A glutamate sits amid the largely nonpolar side chains on one helical face of the target, an HTH LysR-type domain-containing protein from Neisseriaceae. An 87-residue minibinder lies across this face, and each candidate below is compared with the reference, the best design up to that point. All structures and binding effects come from model predictions, and experiments might show something different.

Target sequence: MDTYLSMKVFCQVVQSGSFTRAAELLGISIPMASKHVAHLEKTIQSQLLYRNNRHLKLTEQGEIYYRECVMALDILRQAENVVSAGTVKPSGILRVSLPLWFSCDIFANLIAEYRQQYPDVELILSLTNRRVDLNTDGEDLALRLSHQLPDNVIAKFLTRIPFYLVASPDYVARYGLPEHHEDLLKHEAILPSYTDLSQLVAQYQQQTVPLPMKGTLRSNNTQMIAALIRSGVGLGYMPAWLADVDLQAGRLIHILPDYQIEGVPLYVVYANRAFMNARTRSFIDFFAEKWKN

Starting binder sequence: SIVEEFVEEQLKEFKKRIKEFMKEKGISSKEAKEVAKIGYEQFKEWLESFARQVKKNPKNLEFKMKNARIVLEVFIKVLKEYLKKFA

Here is the predicted structure of the unmutated complex.
């Protein structure tokens, strides 16, 4: 009995909530669907479904195996699509979800370079800090800045993005320059509403120390956060690549520069519908190469 | 670590079995080698995602590793079916 087909049957039974519906969708008999799940349970030597439940119910092992199977089947489906399309020149519509920090000239220049190399790819870029459900939002892939990855998705690490603490000269003139991490308790930070900075830490003189970010103003929009920081409303935490422009121009001051903050991981996260086709692969490979160096 | 050694072992096993299959069937075209590379890279991405999830929640490690070996067999089977088209 084919284990690949048995994995497909198992996942469809779970997704449909019914052997009857899964059998219908797969074009097999209900007894055959039951045999496939039984085969899979024998192969892994574990019960995946409770046997006497009128409603479908996964065992603990069934929940674990389901997540692993969904990921594997999604990758295999994407590989089949790439192979079937051959080695054609990347083309067509590619829908990409990005964090709002990527609404900047530096990323726009990378996009322009990508388009020069892949002129037949039509990019649709959606910028949001909301968590995106790739299965329902219609995105082909997403870039995510996060220390935690979503469950049940395939991800590729690209790079770590350095972030700086910054404030305007006007803010510093009015409220002083923080010289020690505990000084941050006496300052107003402009906080993101989409992530929690309360556990932010840095390495200083070979010790891990807290960076207590406190404030009374939060925003979900990174351009608003940056504008508030530049206007002297508070200090803030922003990507180094964006901050460097303002640092060089003297619009911002690097706060606590001797404190080493761990960079934020940047991942590419794949959608089920578009994994590993030529246009998706070209985008991933382009940005992986650009951020390698 | 046990998880990192497992990942390395599975990747080596995948490479070995695909190379042996291609040699046995006389498959050597540039296109077939690219298909094999795609299959390897996709299995590697799955396995690395698996390893991250296991490190995050190490409960049932032996069961999860057993499942990953089954997934290896499925990836190899599917890739071989595609590679046969180049024989």
């Amino acid at each position: 009995m084919d284990t690949y087909l048995s994995m497909k049957v198992f996942c469809q039974v779970v997704q449909s909530g019914s052997f009857t519906r899964a059998a219908e969708l797969l074009g097999i008999s209900i007894p055959m669907a039951s045999k496939h799940v039984a085969h899979l349970e024998k192969t892994i030597q574990s019960q995946l479904l409770y046997r006497n439940n009128r409603h479908l119910k996964l065992t603990e092992q069934g929940e674990i195996y389901y997540r692993e199977c969904v990921m594997a089947l999604d990758i295999l489906r994407q590989a089949e699509n790439v192979v079937s399309a051959g080695t054609v020149k990347p083309s067509g519509i590619l829908r990409v979800s990005l964090p709002l920090w990527f609404s900047c000239d530096i990323f726009a220049n990378l996009i322009a370079e990508y388009r020069q190399q892949y002129p037949d790819v039509e990019l649709i870029l959606s910028l949001t800090n909301r968590r995106v459900d790739l299965n329902t939002d219609g995105e082909d892939l997403a870039l995510r800045l996060s220390h935690q990855l979503p469950d049940n998705v395939i991800a590729k690490f690209l790079t770590r993005i350095p972030f700086y603490l910054v404030a305007s000269p006007d803010y510093v003139a009015r409220y002083g320059l923080p010289e020690h991490h505990e000084d941050l308790l006496k300052h107003e930070a402009i906080l993101p509403s989409y992530t929690d900075l309360s556990q932010l830490v840095a390495q200083y003189q070979q010790q891990t120390v807290p960076l207590p970010m406190k404030g009374t103003l939060r925003s979900n929009n990174t351009q608003m956060i940056a504008a508030l920081i530049r206007s002297g409303v508070g200090l803030g935490y922003m990507p180094a690549w964006l901050a460097d422009v303002d640092l060089q121009a003297g619009r911002l001051i690097h706060i606590l520069p001797d404190y080493q903050i761990e960079g934020v991981p940047l991942y590419v996260v794949y959608a089920n519908r578009a994994f590993m086709n030529a246009r998706t692969r070209s985008f991933i490979d382009f940005f992986a190469e650009k951020w390698k160096n | 670590s046990i998880v990192e050694e497992f990942v390395e072992e599975q990747l080596k096993e995948f490479k070995k079995r695909i190379k042996e299959f291609m040699k046995e069937k006389g498959i050597s075209s540039k296109e077939a080698k690219e298909v094999a590379k795609i299959g390897y890279e996709q299995f590697k991405e799955w396995l690395e995602s698996f390893a991250r999830q296991v490190k995050k929640n190490p409960k049932n490690l032996e069961f999860k590793m057993k499942n990953a070996r089954i997934v290896l067999e499925v990836f190899i089977k599917v890739l071989k079916e595609y590679l046969k088209k180049f024989a």

The glutamate is target Glu68. In the starting design, its side chain forms a hydrogen bond with binder Asn67, and its backbone forms one with binder Trp46. On one side lie target Ile44, Ile64 and Tyr65, met by the binder's third helix. On the other, target Met71, Ala72, Ile75, Leu76, Ala79 and Val83 form a hydrophobic strip covered by the second and third helices.

The first candidate, Glu34Leu + Glu45Leu + Tyr82Arg, is a far poorer predicted binder than the start. Neither glutamate, both on the second helix, has a steady contact, whereas Tyr82 on the third helix rests against target Glu80 and Val83. Losing that ring or exposing new hydrophobic surface could be costly. The candidate cannot be placed reliably on the target, however, so the cause remains open.

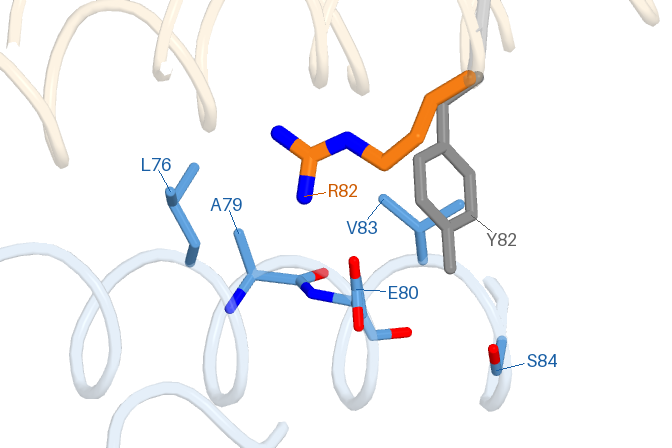
Tyr82Arg is overlaid on the reference pose, with the old side chain in gray, the new one in orange, and target residues including Glu80 and Val83 in blue. Only one of the repeated predictions is pictured each time, with dashes for its possible hydrogen bonds; the description keeps to bonds found in a majority of the models.

With Trp46Tyr + Phe63Lys + Ile70Asp, predicted affinity decreases sharply. In the reference, Trp46 covers target Met71, Ala72 and Ile75. On the third helix, Phe63 sits among target Ile44, Ser46, Gln61 and Ile64, and Ile70 meets target Thr43 and Ile44. No dependable complex emerges for the candidate. Burying charges beside target Ile44 is a plausible cause, since charged groups shed water reluctantly, but no mutation is tested alone.

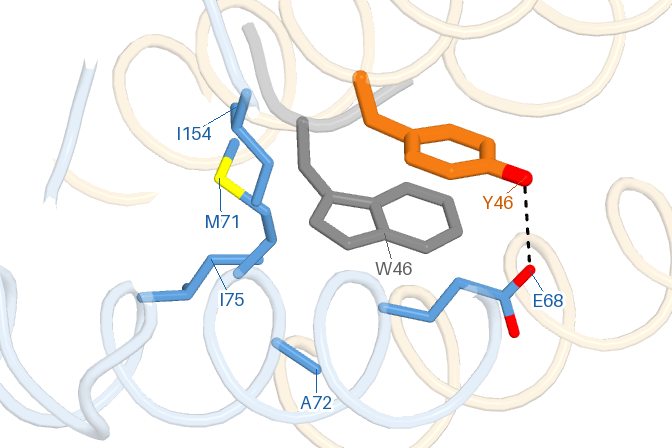
Trp46Tyr is shown beside target Glu68, Met71, Ala72 and Ile75.

Asn67Ile, on the third helix, is expected to enhance affinity greatly and becomes the reference. The asparagine touches target Tyr65 and hydrogen-bonds to Glu68. Isoleucine gives up that bond but lies against both residues and also reaches target Ile64. Binder Asn60 loses its hydrogen bond to target Glu60 as well. Because this mutation stands alone, it suggests that a snug nonpolar fit here is worth more than the polar interactions surrendered.

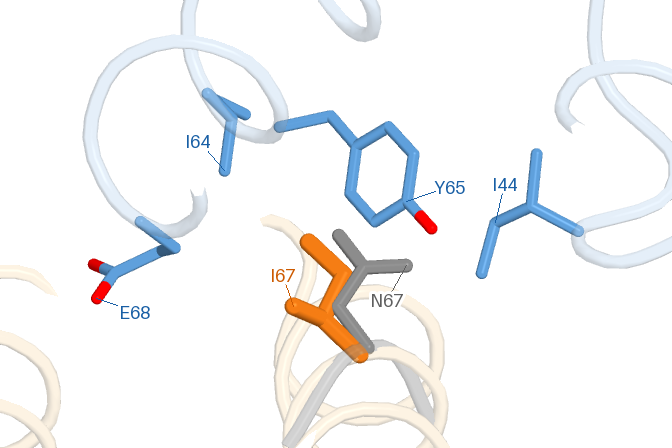
Asn67Ile is shown among target Ile44, Ile64, Tyr65 and Glu68.

Ile67Thr + Lys77Phe leaves predicted affinity about the same and is not kept. Threonine, branched near the backbone like isoleucine but smaller, retains target Tyr65 and Glu68 while losing Ile64. Farther along the third helix, Phe77 trades a salt bridge with target Asp2 for packing against Asp2 and Tyr4. Binder Gln42 and Asn60 also gain hydrogen bonds to the target. The mutations may each be neutral, or they may offset one another.

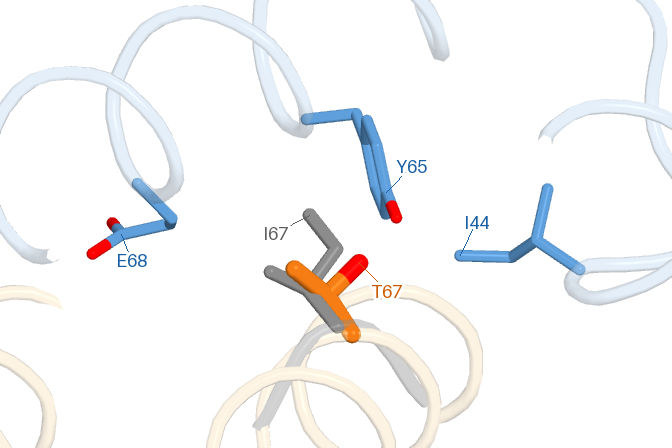
Ile67Thr is shown with target Ile44, Tyr65 and Glu68, the reference overlaid on the candidate's pose.

The modelled interface deteriorates with Glu45Trp + Phe75Trp. Glu45, which in the current reference touches target Ile75, gives way to a ring that reaches target Tyr270, Asn272 and Phe275 and hydrogen-bonds to Asn272. On the third helix, Phe75 fits against target Ala72, Ile75 and Leu76, whereas Trp75 shifts to Leu76 and Ala79. Binder Lys66 also loses its hydrogen bond to target Gln45. The new peripheral contacts may fail to repay a disturbed fit at the centre.

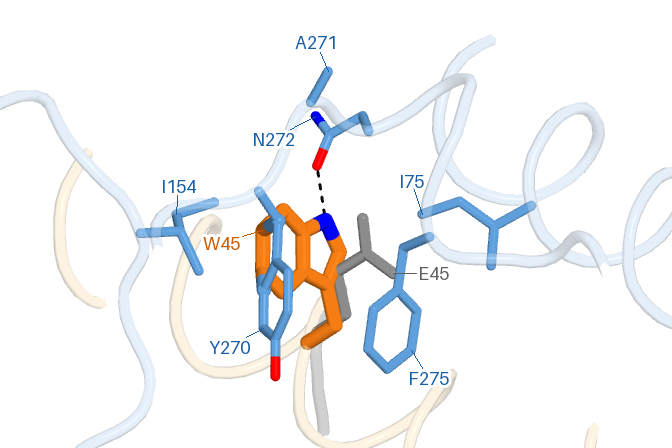
Glu45Trp is shown with target Ile75, Tyr270, Asn272 and Phe275, the reference overlaid on the candidate's pose.

Val35Glu + Phe75Gln is expected to reduce affinity severely. Both mutations remove nonpolar cover from the hydrophobic strip, where Val35 on the second helix meets target Val83 and Phe75 occupies the middle. The candidate has no trustworthy bound arrangement. A likely reading is that the strip offers glutamate and glutamine few hydrogen-bonding partners, although the share of each mutation is unknown.

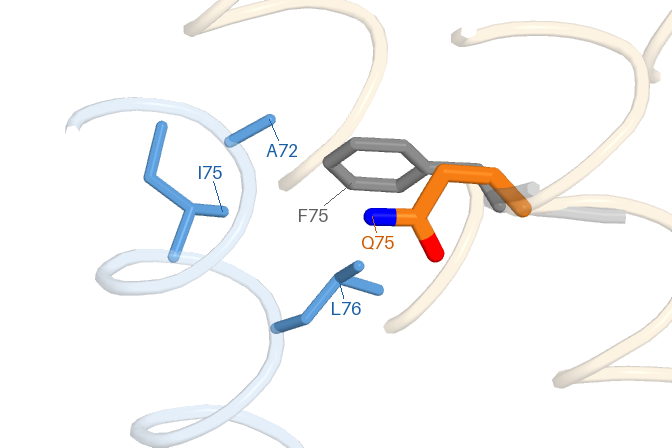
Phe75Gln is overlaid on the reference pose beside target Ala72, Ile75 and Leu76.

Glu45Ile + Phe63Lys + Ile67Asn is a much poorer predicted binder, and its position on the target is uncertain. It restores the asparagine already seen to be less favorable and again replaces the ring between target Ile44 and Ile64 with a charge. Together these probably strip much of the packing from that patch. Any effect of Ile45, which replaces a glutamate touching target Ile75, cannot be separated out.

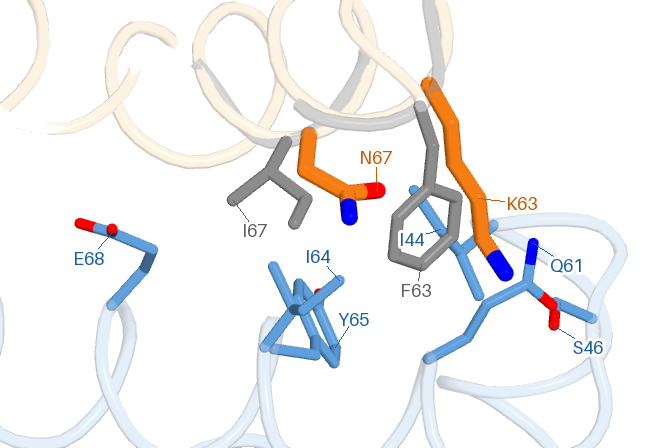
Ile67Asn and Phe63Lys are overlaid on the reference pose near target Ile44, Gln61, Ile64, Tyr65 and Glu68.

Predicted affinity decreases steeply with Gln53Tyr + Ile70Leu. Gln53, on the second helix, only grazes target Glu68 and Met71, while Tyr53 lies against target Arg67 and hydrogen-bonds to it. Leu70 keeps the contact with target Thr43 but loses Ile44. Moving the side chain's branch point outward may spoil the fit, or the tyrosine may carry a hidden cost. These modest contact changes do not fully explain so large a loss.

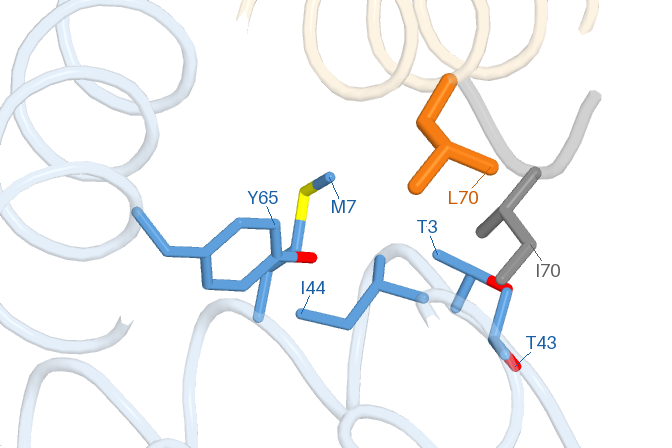
Ile70Leu is shown among target Thr3, Met7, Thr43, Ile44 and Tyr65.

With Lys59Glu + Ile67Trp, the modelled interface deteriorates greatly, and no reliable complex remains. Lys59, in the loop before the third helix, forms a salt bridge with target Glu60, so reversing its charge would turn attraction into repulsion. Tryptophan is also probably too bulky for the space that Ile67 fills between target Ile64, Tyr65 and Glu68. Either effect could account for the result.

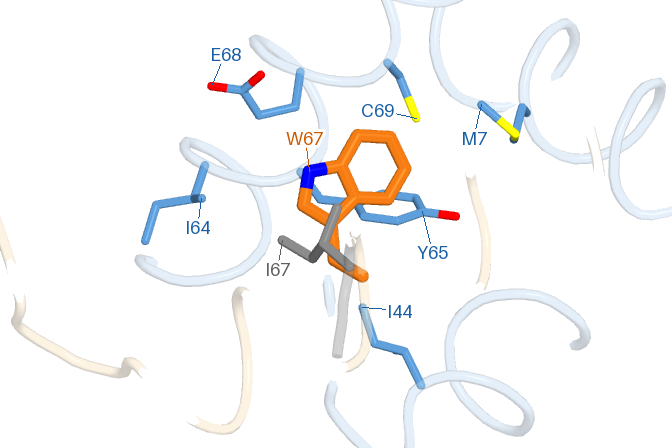
Ile67Trp is shown with target residues including Ile44, Ile64, Tyr65 and Glu68.

Glu34Arg + Lys64Arg is a better predicted binder, and both mutations pass into the reference. Arg64, on the third helix, preserves the lysine's contact with target Ile64 and adds a salt bridge to Glu68, despite approaching the like charge of target Arg67. Arg34 brushes target Val82, where the glutamate had no lasting contact. Binder Lys66 loses its bond to target Gln45, and binder Val71 its contact with target Ala72. The salt bridge is an appealing explanation, but neither arginine is examined separately.

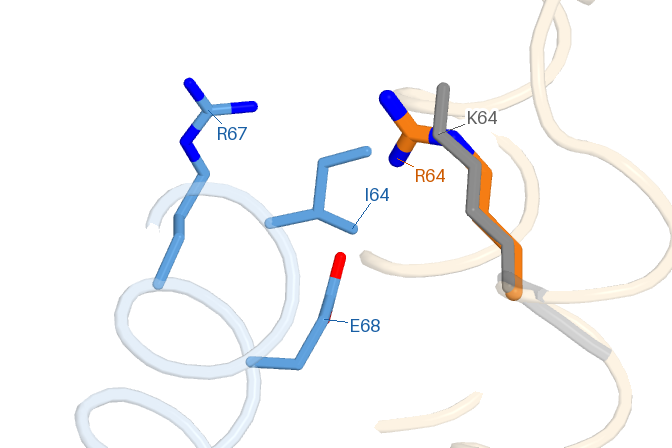
Lys64Arg is shown with target Ile64, Arg67 and Glu68, the earlier binder overlaid on the candidate's pose.

Glu45Lys + Leu61Ile makes little difference to predicted affinity, so the reference stands. Lys45 exchanges contact with target Ile75 for a hydrogen bond to Gln78, and binder Val71 regains target Ala72. Position 61, on the third helix, has no steady contact with either side chain. An exposed hydrogen bond competes with water, which may be why this one adds little.

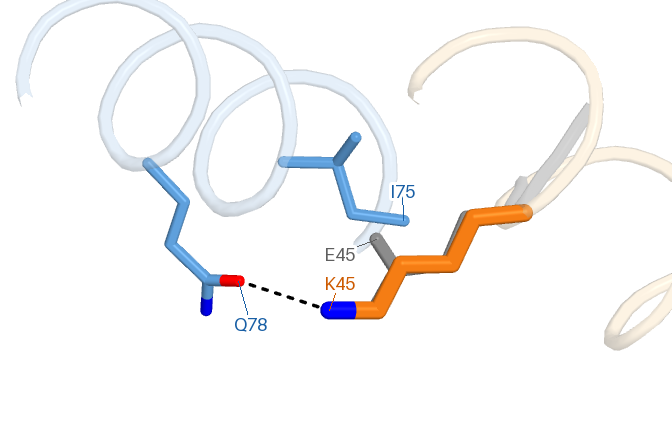
Glu45Lys is shown with target Ile75 and Gln78, the reference overlaid on the candidate's pose.

Glu48Asn is a comparable predicted binder and is not carried forward. Neither side chain at this second-helix position engages the target consistently. Binder Val71 again recovers target Ala72, and binder Arg64 is no longer close to target Arg67, but these shifts bring no evident benefit.

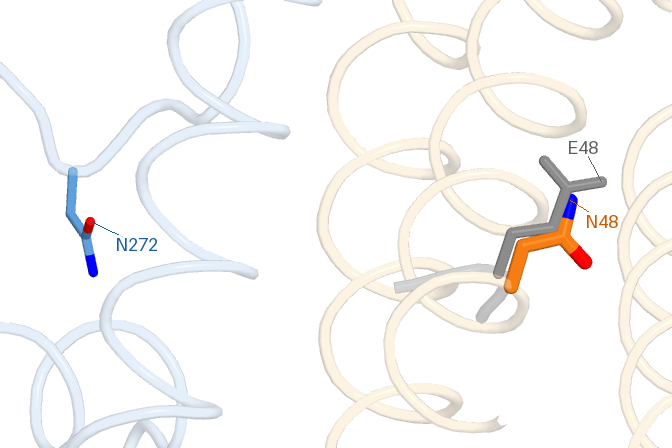
Glu48Asn is shown with target Asn272.

The modelled interface improves with Gln42Ala + Ser49His + Lys77Phe, which becomes the reference. On the second helix, Ser49 scarcely reaches target Met71, whereas His49 rests against it and hydrogen-bonds to target Glu68. Ala42 has only a light touch on target Ile75 and Ala79, where the glutamine lay closely, but binder Ile38 now meets Ala79. Phe77 again exchanges the salt bridge for contact with target Asp2 and Tyr4, and the shifts at binder Val71 and Arg64 recur. The histidine's new bond and the added nonpolar cover may both contribute, though no single mutation can be credited.

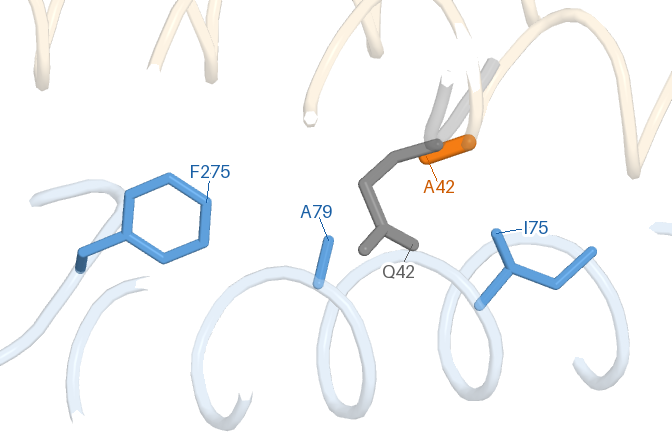
Gln42Ala is shown beside target Ile75, Ala79 and Phe275.

Predicted affinity is essentially unchanged by Trp46Tyr + Ile70Val + Tyr82Lys, and the reference is retained. Tyr46 still covers target Met71, Ala72 and Ile75, with its hydrogen bond going to the side chain of Glu68 instead of the backbone. Val70 makes only faint contacts around target Thr43 and Ile44, and binder Ile67 loses target Ile64. Lys82 replaces contact with target Val83 and Phe275 by a salt bridge to Glu80. Tyrosine at 46 and a positive charge at 82 are thus tolerated in this setting, which cautions against blaming them for the earlier losses.

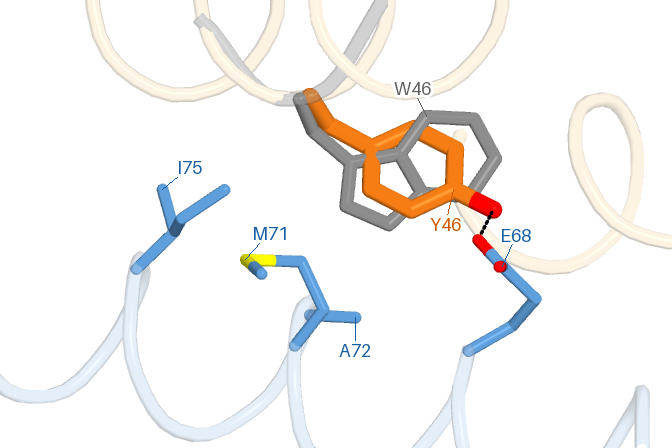
Trp46Tyr is shown with target Glu68, Met71, Ala72 and Ile75, the reference overlaid on the candidate's pose.

The best design overall carries Glu34Arg + Gln42Ala + Ser49His + Lys64Arg + Asn67Ile + Lys77Phe. It is a far better predicted binder than the start, and its interface is modelled with confidence.

Final binder sequence: SIVEEFVEEQLKEFKKRIKEFMKEKGISSKEAKRVAKIGYEAFKEWLEHFARQVKKNPKNLEFRMKIARIVLEVFIFVLKEYLKKFA

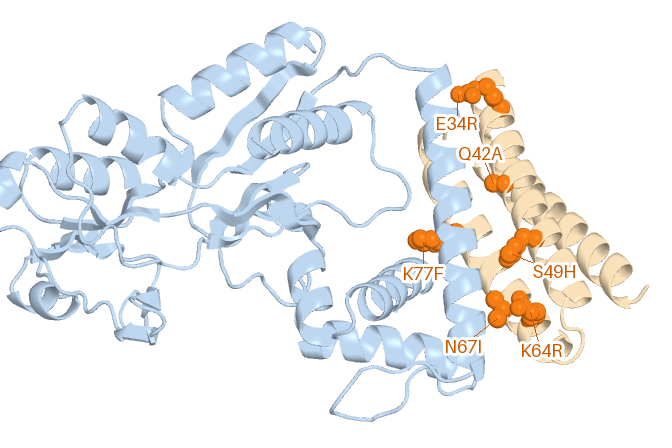
The final complex is shown with the target in pale blue, the binder in pale orange, and the side chains that differ from the start as orange spheres.

The predictions favor a binder that covers this target with closely fitting nonpolar side chains and supplies polar partners around target Glu68. The clearest preference is for a compact, branched residue at binder position 67, with isoleucine best supported. Binder Phe63 and Ile70 complete the cover around target Ile44 and Ile64. Along the hydrophobic strip, the favored designs keep Phe75, Val35 and an aromatic residue at 46, while binder Val74, Phe77 and Val78 surround target Tyr4. Binder Arg64 and His49 engage target Glu68, and binder Lys59 pairs with target Glu60, although the evidence for each comes from combined mutations. Binder positions 48 and 61 appear tolerant of the modest changes tried.

The predictions disfavor combinations that put charged or strongly polar groups at binder positions 35, 63, 70 or 75, place tryptophan at 67 or 75, or reverse the charge at 59. Even leucine at 70, paired with tyrosine at 53, fares badly, which suggests that side-chain shape matters here as well as hydrophobicity.